# Designing an antibody against PurS

An arginine stands out at this site, a positive charge at the end of a row of acidic side chains along a helix. It belongs to our target, the PurS subunit of phosphoribosylformylglycinamidine synthase, and our binder is an antibody Fv. All structures and effects on binding here are computed predictions, presumably reasonable guesses, and none is measured.

The target sequence is: MTAFTATVTVRLKRGVLDPEAETTQRSLERLGFDLNDLRSADVFELDLDADSAEDAAERAEEMAERLLANPTIHDYDIEVTDAE

The starting design is: VH: QVQLTESGPGLVAPSQSLSITCTVSGFSLTNSRIHWVRQPPGKGLEWLVVIGILGKKRYNSALKSRLSISKDNSKSQVFLKMNSLQTDDTAMYYCARGFLMDYWGQGTTLTVSS VL: DIELTQSPATLSVTPGDSVSLSCRASQSISDYLHWYQQKSHESPRLLIKYASTLMSGIPSRFSGSGSGTDFTLSINSVETEDFGMYFCQQNKSGALTFGGGTKLEIK

Backbone model:
């Protein structure tokens, strides 16, 4: 067992409307900032013990599938690093 | 949009090897696992193997000695090889994406016959 | 390996009937049981994940129940588009197995 950090980044799929992101972009444009696009993501950092980085990634993948993301409207990315 | 497309030889003689390719689009192989599943004519589904996002592999225990799987993330391709083919390996071969198999290819038929 | 036994092998029904399909696991798989539909000449389609959660776009006449070893897929008022094969599948420890299938056919 080794300590790992799995970072799960959750974003809306391309083509899914994000009215809050549009509102945020318009507010920044009113403040004088020029933007071509604005997108946001949720990031979950999971500290866990696993036998390997591959096992840690598999556990993070299950957590994303069951709770952290909605696979219909989200994409997610997983990165795993040694905690030490 | 997510797509998976299988391609293979169609007809193979007994004792030869199968090589089939799953080409994916609409997602990256660094972010999704890929399964291979087969279905003999008129019969049920048999799971064969999976390759994970970091390359971890799990095999159907009964077939493990004959199977290998690999992928090329930059080409968006997953490769299945099966050795020592026999007539009972005749089936439709599918690739499917995800922790749960929520996207499937259309399948490719393999016939093993003299 | 975990065996999944589906029963009955065939259900012959008239559209409008309500049906239940059974899947039994050889050992406890908690809620790691998923249901697939396969219509003639099509690839399988995931209907229900984790015993009871309907996939997006699946009609509400489908429902799933069960935990442990005994699981049920129910179809309330079968429609003509529902005829085909139904498979249960487990992924408790990452090793995957399918049941033998139940054929739902028109009487």
């Amino acid at each position: 067992m080794t300590a790992f950090t799995a970072t799960v980044t959750v974003r809306l799929k391309r083509g899914v409307l994000d009215p809050e992101a549009e509102t945020t972009q318009r507010s920044l444009e009113r403040l004088g900032f020029d933007l071509n696009d604005l997108r946001s993501a949720d990031v979950f950092e999971l500290d866990l013990d696993a036998d390997s980085a591959e096992d840690a990634a598999e556990r993070a993948e299950e957590m994303a599938e069951r709770l952290l993301a909605n696979p219909t409207i989200h994409d997610y990315d997983i990165e795993v690093t040694d905690a030490e | 949009q997510v797509q998976l497309t299988e391609s293979g030889p169609g007809l193979v003689a007994p004792s030869q090897s199968l090589s089939i390719t799953c080409t994916v689009s609409g997602f990256s192989l660094t972010n999704s696992r890929i399964h291979w599943v087969r279905q003999p004519p008129g019969k049920g589904l048999e799971w064969l193997v999976v390759i994970g996002i970091l390359g971890k592999k799990r095999y159907n225990s009964a077939l493990k000695s004959r199977l290998s799987i690999s992928k090329d993330n930059s080409k968006s391709q997953v490769f299945l090889k099966m050795n020592s083919l026999q007539t009972d390996d005749t089936a439709m071969y599918y690739c499917a994406r995800g922790f749960l198999m929520d996207y499937w290819g259309q399948g490719t038929t393999l016939t093993v016959s003299s | 390996d975990i065996e999944l036994t589906q029963s009955p092998a065939t259900l012959s029904v008239t559209p409008g009937d309500s049906v239940s399909l059974s899947c039994r696991a050889s050992q406890s798989i908690s809620d790691y049981l998923h249901w697939y539909q396969q219509k003639s000449h099509e690839s399988p389609r995931l209907l229900i994940k984790y015993a009871s959660t309907l996939m997006s776009g699946i009609p509400s006449r489908f429902s799933g129940s069960g935990s442990g070893t005994d699981f049920t897929l129910s179809i309330n008022s079968v429609e003509t588009e529902d005829f085909g094969m139904y498979f249960c599948q487990q992924n408790k420890s990452g090793a995957l197995t399918f049941g033998g299938g139940t054929k739902l056919e028109i009487k």

Numbering runs sequentially along each chain, without an antibody numbering scheme. Binder residues are marked heavy or light, and all others belong to the target. Our arginine is R66, and the acidic row is E54, D55, E58, E61, E62 and E65. Beside the helix lie a strand carrying D77 and I78 and a loop carrying P71 and T72. Each candidate is made from the best design so far and compared with it.

1. We begin with light S56A, in CDR-L2, where the serine rests against T72. The substitution is predicted to be neutral. Alanine touches T72 as well, which suggests that the hydroxyl adds little in this setting. We keep the starting design.

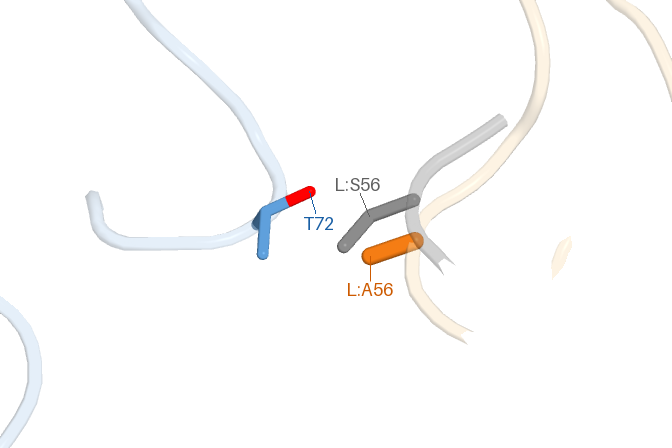
Light S56A is shown beside T72, with the old side chain in gray, the new one in orange and the target in blue. Each close-up shows one of several predicted models, with close polar atoms joined by dashes; the text follows the consensus of the predictions, so the two can differ.

2. This candidate combines heavy R33F in CDR-H1 with light Y32T in CDR-L1. The arginine forms salt bridges with E58 and E61, while the tyrosine lies against E62 and hydrogen-bonds to it. Predicted affinity falls sharply. The antibody can no longer be placed reliably, so we have no new contacts to inspect. Phenylalanine cannot pair with a carboxylate as arginine does, and threonine is probably too short to replace tyrosine, but we cannot divide the blame. Neither is kept.

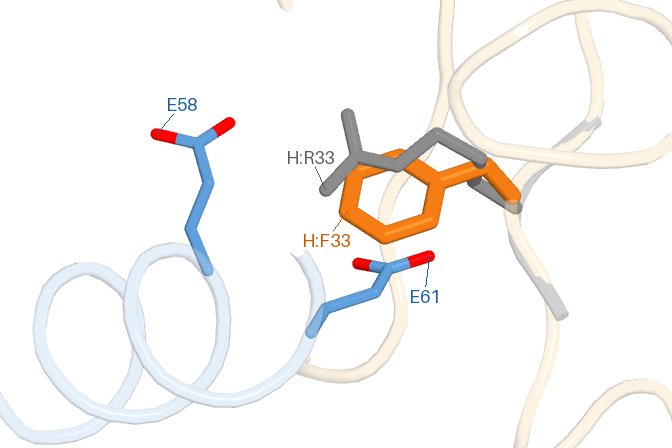
Heavy R33F is shown with E58 and E61, the variant laid onto the earlier design's pose.

3. Next come heavy K56H in CDR-H2 and light Y50F in CDR-L2. The lysine touches E54 and forms a salt bridge with D55, and the tyrosine leans on R66. Together they leave predicted affinity about where it was. Histidine keeps the E54 contact without the salt bridge, while phenylalanine meets E65 as well as R66. Elsewhere, light K49 and light S56 gain hydrogen bonds, heavy R33 and heavy L54 lose some contacts, and heavy D102 comes close to the like charge of E65. Gains and losses may simply cancel, and we stay with the starting design.

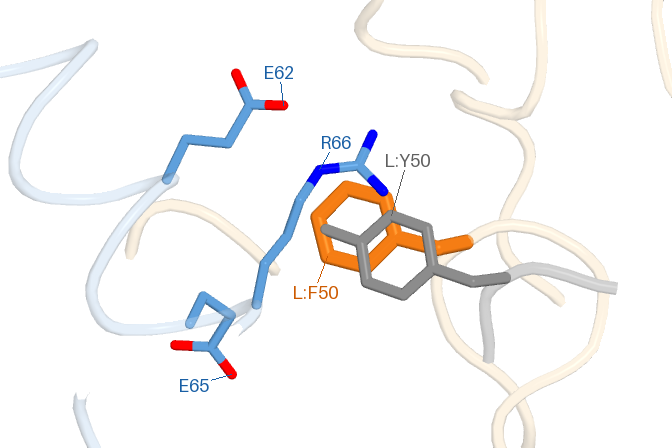
Light Y50F is shown with E62, E65 and R66.

4. Now consider heavy F99V, in CDR-H3. The phenylalanine lies across E61, E62 and E65, in the middle of the site. This candidate is predicted to bind far worse, and no dependable model of its complex emerges. Glutamates offer nonpolar surface along their stems, and a short valine, branched close to the backbone, probably cannot reach far enough to cover it. We set the candidate aside.

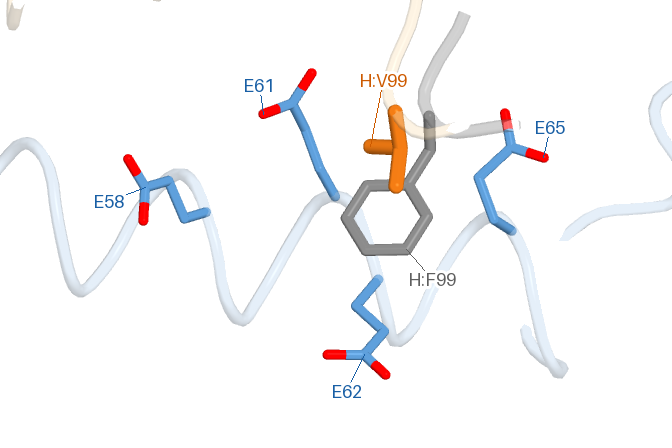
Heavy F99V is shown among E58, E61, E62 and E65.

5. In CDR-H2 we try heavy L54N with heavy R58Y. The leucine covers A53, E54 and A57 at the start of the helix, and the arginine forms a salt bridge with E58. The pair is computed to be strongly unfavorable, with the binding geometry left uncertain. It puts a polar amide where small nonpolar side chains were being covered, and it removes a charge suited to the acidic row. Either could account for the loss, and both original residues stay.

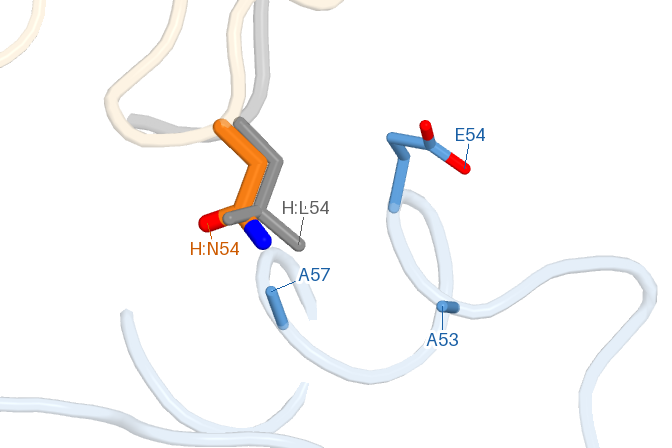
Heavy L54N is shown with A53, E54 and A57.

6. Light D31L changes the CDR-L1 aspartate that forms a salt bridge with R66. The substitution is predicted to be highly deleterious, and the modelled complex is too uncertain to read contacts from. Leucine has roughly the shape of aspartate without its charge, so the likely cost is an arginine deprived of its partner, perhaps compounded by a greasy side chain in polar surroundings. We retain the aspartate.

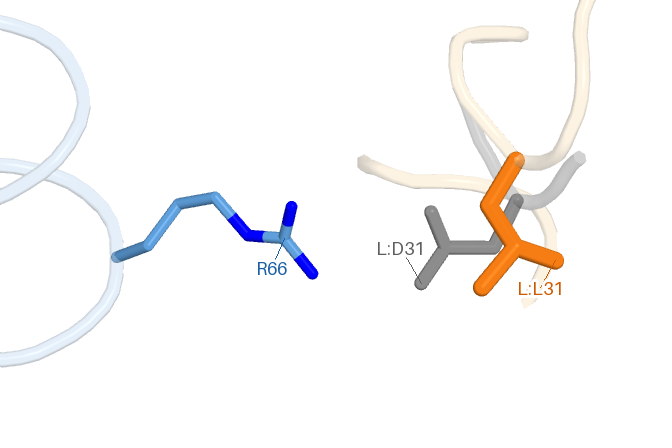
Light D31L is shown next to R66.

7. Back in CDR-H3, heavy L100I moves the branch point of a side chain that sits against E65. The computed effect is neutral. Isoleucine makes the same contact, so this position seems to accept either shape. With nothing gained, the leucine remains.

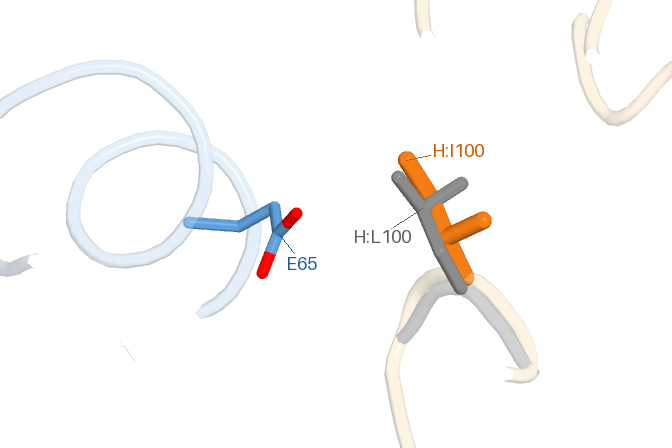
Heavy L100I is shown next to E65.

8. Here light D31S and light Y50S come together. Both old residues engage R66, the aspartate through its charge and the tyrosine through its ring. Predicted affinity falls, and no trustworthy placement is found. Serines presumably supply neither the charge nor the broad surface. The penalty is smaller than for light D31L alone, which hints that a small polar residue is less disruptive there than leucine, although the second substitution clouds the comparison. Neither serine is carried forward.

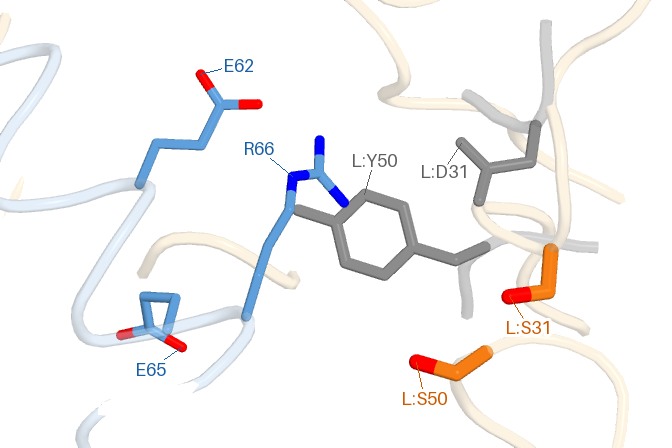
Light Y50S and light D31S are shown with E62, E65 and R66.

9. Heavy R33K exchanges one positive side chain for another at the position that pairs with E58 and E61. The candidate is predicted to bind far worse, without a reliable bound structure. Charge alone therefore seems insufficient. Arginine's flat guanidinium group reaches farther and spreads its hydrogen bonds more widely than lysine's amine, and the earlier phenylalanine lacks that group too. The starting design is still the best design so far.

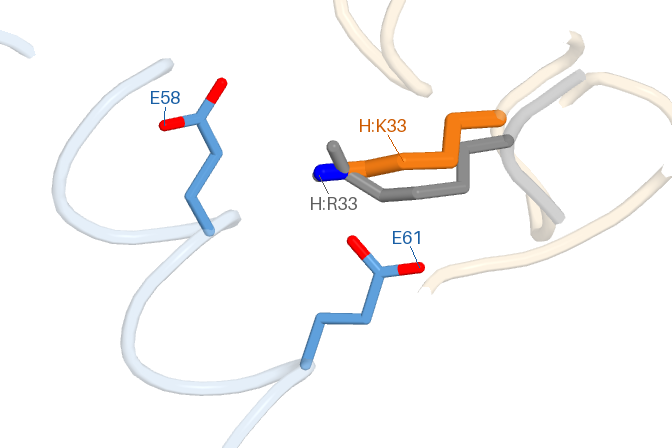
Heavy R33K is shown with E58 and E61.

10. We turn to heavy K56R with heavy D102R. The lysine touches E54 and pairs with D55, while the aspartate, in CDR-H3, has no consistent contact with the target. Predicted affinity rises. Heavy R56 keeps the lysine's contacts and adds a salt bridge to E58 and a hydrogen bond to S52, and heavy R102 settles against P71. Nearby, heavy N31 moves its hydrogen bond from D77 to the backbone of I78, heavy Y103 gains one to K13, and light K49 gains one to the backbone of E65. Both the wider reach of arginine and the added positive charge plausibly suit this acidic surface, though neither substitution is tested alone. Both enter the best design so far.

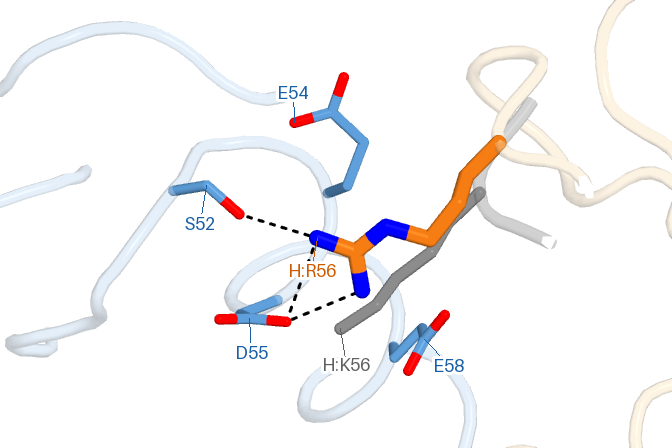
Heavy K56R is shown with S52, E54, D55 and E58.

11. On that new background we make heavy I53S, in CDR-H2. The isoleucine fits against A57, E61 and I78, where helix meets strand. The change is computed to be very unfavorable, and the antibody's position becomes uncertain. A57 and I78 offer a hydrophobic patch on a largely charged surface, and a small polar serine would probably leave it uncovered. The isoleucine stays.

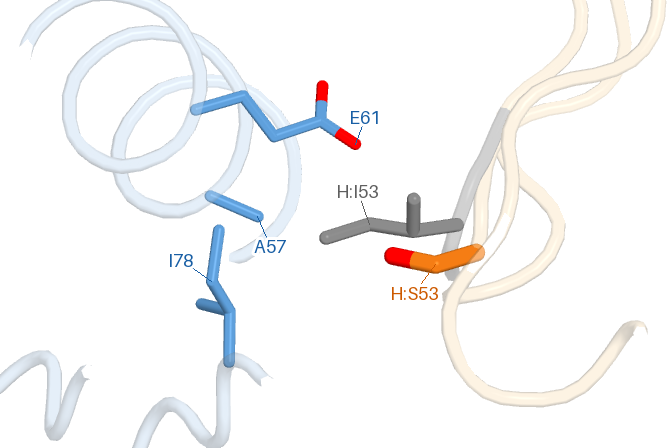
Heavy I53S is shown with A57, E61 and I78.

12. Light Y50R puts an arginine in place of the ring that lies against R66. Predicted affinity drops steeply, and there is no credible arrangement of the complex to examine. A reasonable inference is that the ring's packing is lost and the new charge repels R66, however acidic the neighbors are. That fits the earlier paired candidates, where phenylalanine here belongs to a neutral result and serine to an unfavorable one. We keep the tyrosine.

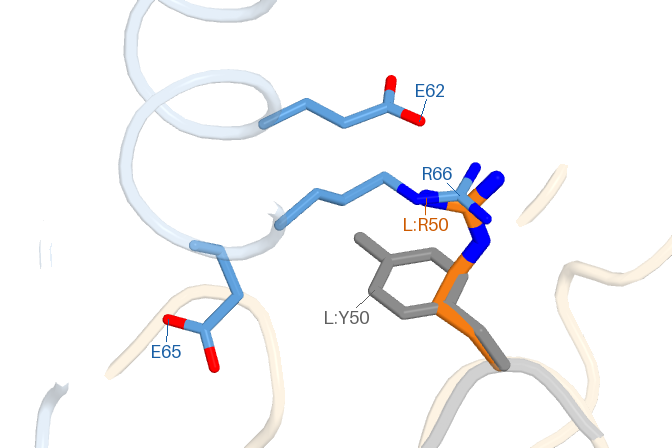
Light Y50R is shown with E62, E65 and R66, the variant laid onto the earlier design's pose.

13. With heavy F99L we return to the phenylalanine spanning E61, E62 and E65. This substitution is predicted to be beneficial. Leucine still lies against E61 and E62, although it gives up E65. An aromatic ring thus seems unnecessary, and leucine, a carbon longer than valine, may have the reach that valine lacks, bearing in mind that the backgrounds differ. The contacts do not explain why it outdoes phenylalanine. Leucine joins the best design so far.

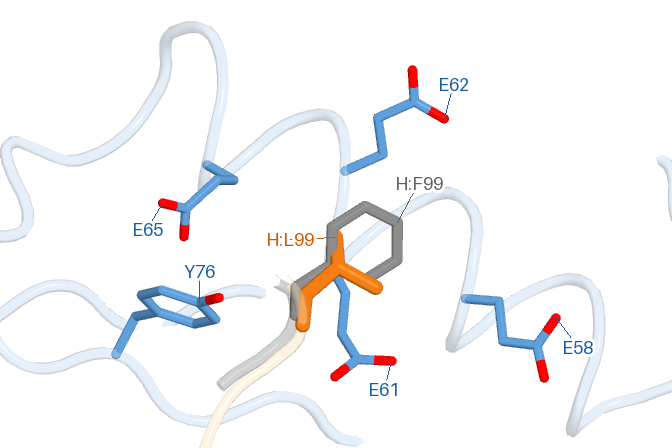
Heavy F99L is shown with E58, E61, E62, E65 and Y76.

14. Light K49Y alters a framework residue just before CDR-L2. The lysine forms a salt bridge with E65 and a hydrogen bond to its backbone. The candidate is predicted to bind better. The tyrosine itself only grazes E65 and P71, but heavy R102 now forms a salt bridge with E65, and heavy L99 comes into contact with it too. Meanwhile, heavy R33 loses its salt bridge to E58. The benefit may be indirect, with the lysine's departure letting CDR-H3 close in on E65. We carry the tyrosine forward.

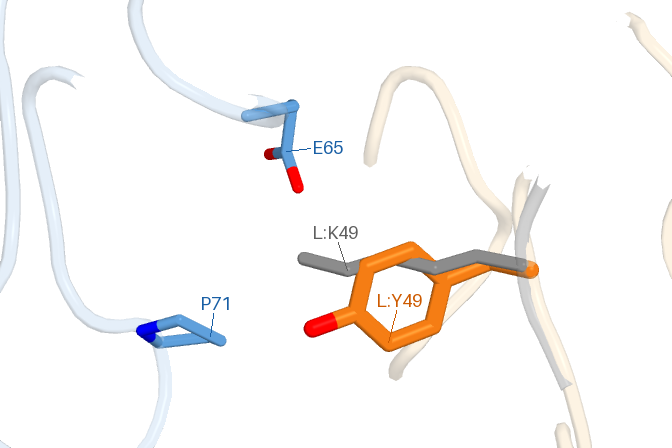
Light K49Y is shown with E65 and P71.

15. Now heavy N31S, in CDR-H1, accompanies heavy I53V. The asparagine touches D77 and hydrogen-bonds to the backbone of I78, and the isoleucine contacts A57, E61 and I78. The combination is computed to be unfavorable. Serine stays against D77 but loses the hydrogen bond, while valine loses A57 and only brushes E61 and I78. Both shorter side chains appear to loosen the fit near the strand, in proportions we cannot tell. Neither is adopted.

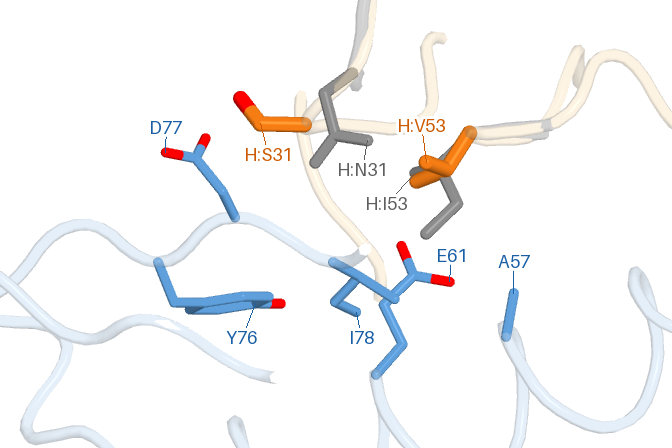
Heavy N31S and heavy I53V are shown with A57, E61, Y76, D77 and I78.

16. Light Y32K replaces the tyrosine that rests on E62 and hydrogen-bonds to it. The substitution is predicted to be deleterious. Lysine does form a salt bridge with E62, but the packing is gone. A flexible ion pair, competing with water, is probably worth less here than a rigid ring that offers both surface and a hydrogen bond. The tyrosine is retained.

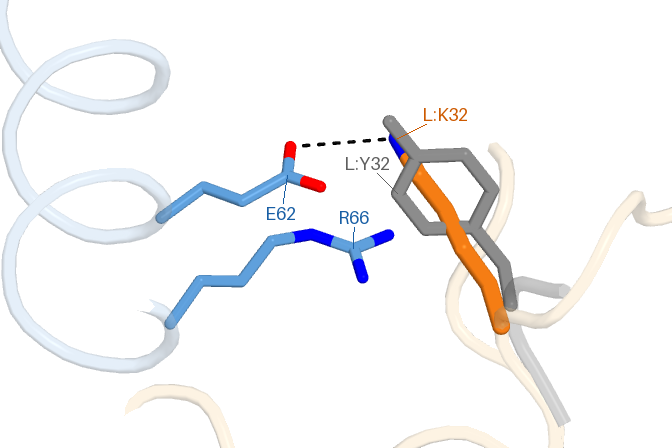
Light Y32K is shown with E62 and R66.

The best design overall is candidate 14, which carries heavy K56R, heavy F99L, heavy D102R and light K49Y. It is predicted to bind far better than the starting design, and its modelled interface is of moderate confidence.

Its sequence is: VH: QVQLTESGPGLVAPSQSLSITCTVSGFSLTNSRIHWVRQPPGKGLEWLVVIGILGRKRYNSALKSRLSISKDNSKSQVFLKMNSLQTDDTAMYYCARGLLMRYWGQGTTLTVSS VL: DIELTQSPATLSVTPGDSVSLSCRASQSISDYLHWYQQKSHESPRLLIYYASTLMSGIPSRFSGSGSGTDFTLSINSVETEDFGMYFCQQNKSGALTFGGGTKLEIK

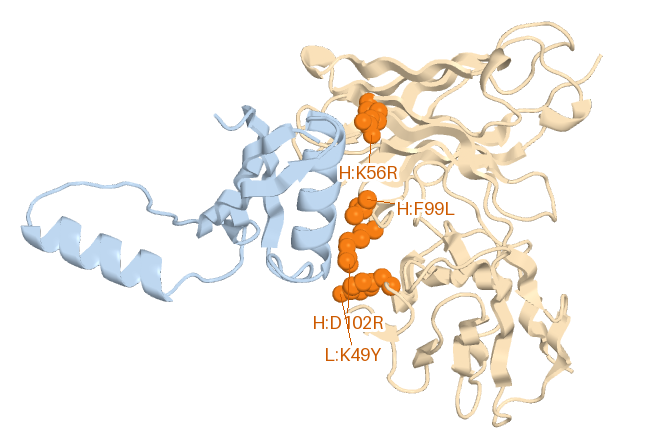
The whole final complex is shown with the target in pale blue, the binder in pale orange and the side chains that differ from the start as orange spheres.

So what does this target want from a binder? Along the acidic row, the predictions favor arginines: heavy R33 at E61, heavy R56 at D55 and E58, heavy R58 at E58, and heavy R102 at E65. The evidence is most direct for heavy R33, since the others change only in pairs. Around R66 they favor a negative charge at light 31 and an aromatic ring at light 50, and against E62 a tyrosine at light 32.

Between these charges, the predictions favor nonpolar side chains with enough reach: isoleucine at heavy 53 between helix and strand, leucine at heavy 99 over the glutamate stems, and probably leucine at heavy 54 near A53 and A57. Asparagine at heavy 31 appears useful for reaching the strand's backbone, and tyrosine is preferred to lysine at light 49 with heavy R102 available to pair with E65. Light 56 and heavy 100 tolerate the conservative changes tried.

The predictions argue against small side chains at heavy 53 and heavy 99, against taking away the acidic partner of R66 or facing it with a positive charge, and against lysine in place of heavy R33 or light Y32. Even on so acidic a surface, positive charge is expected to help only where the side chain carrying it also fits.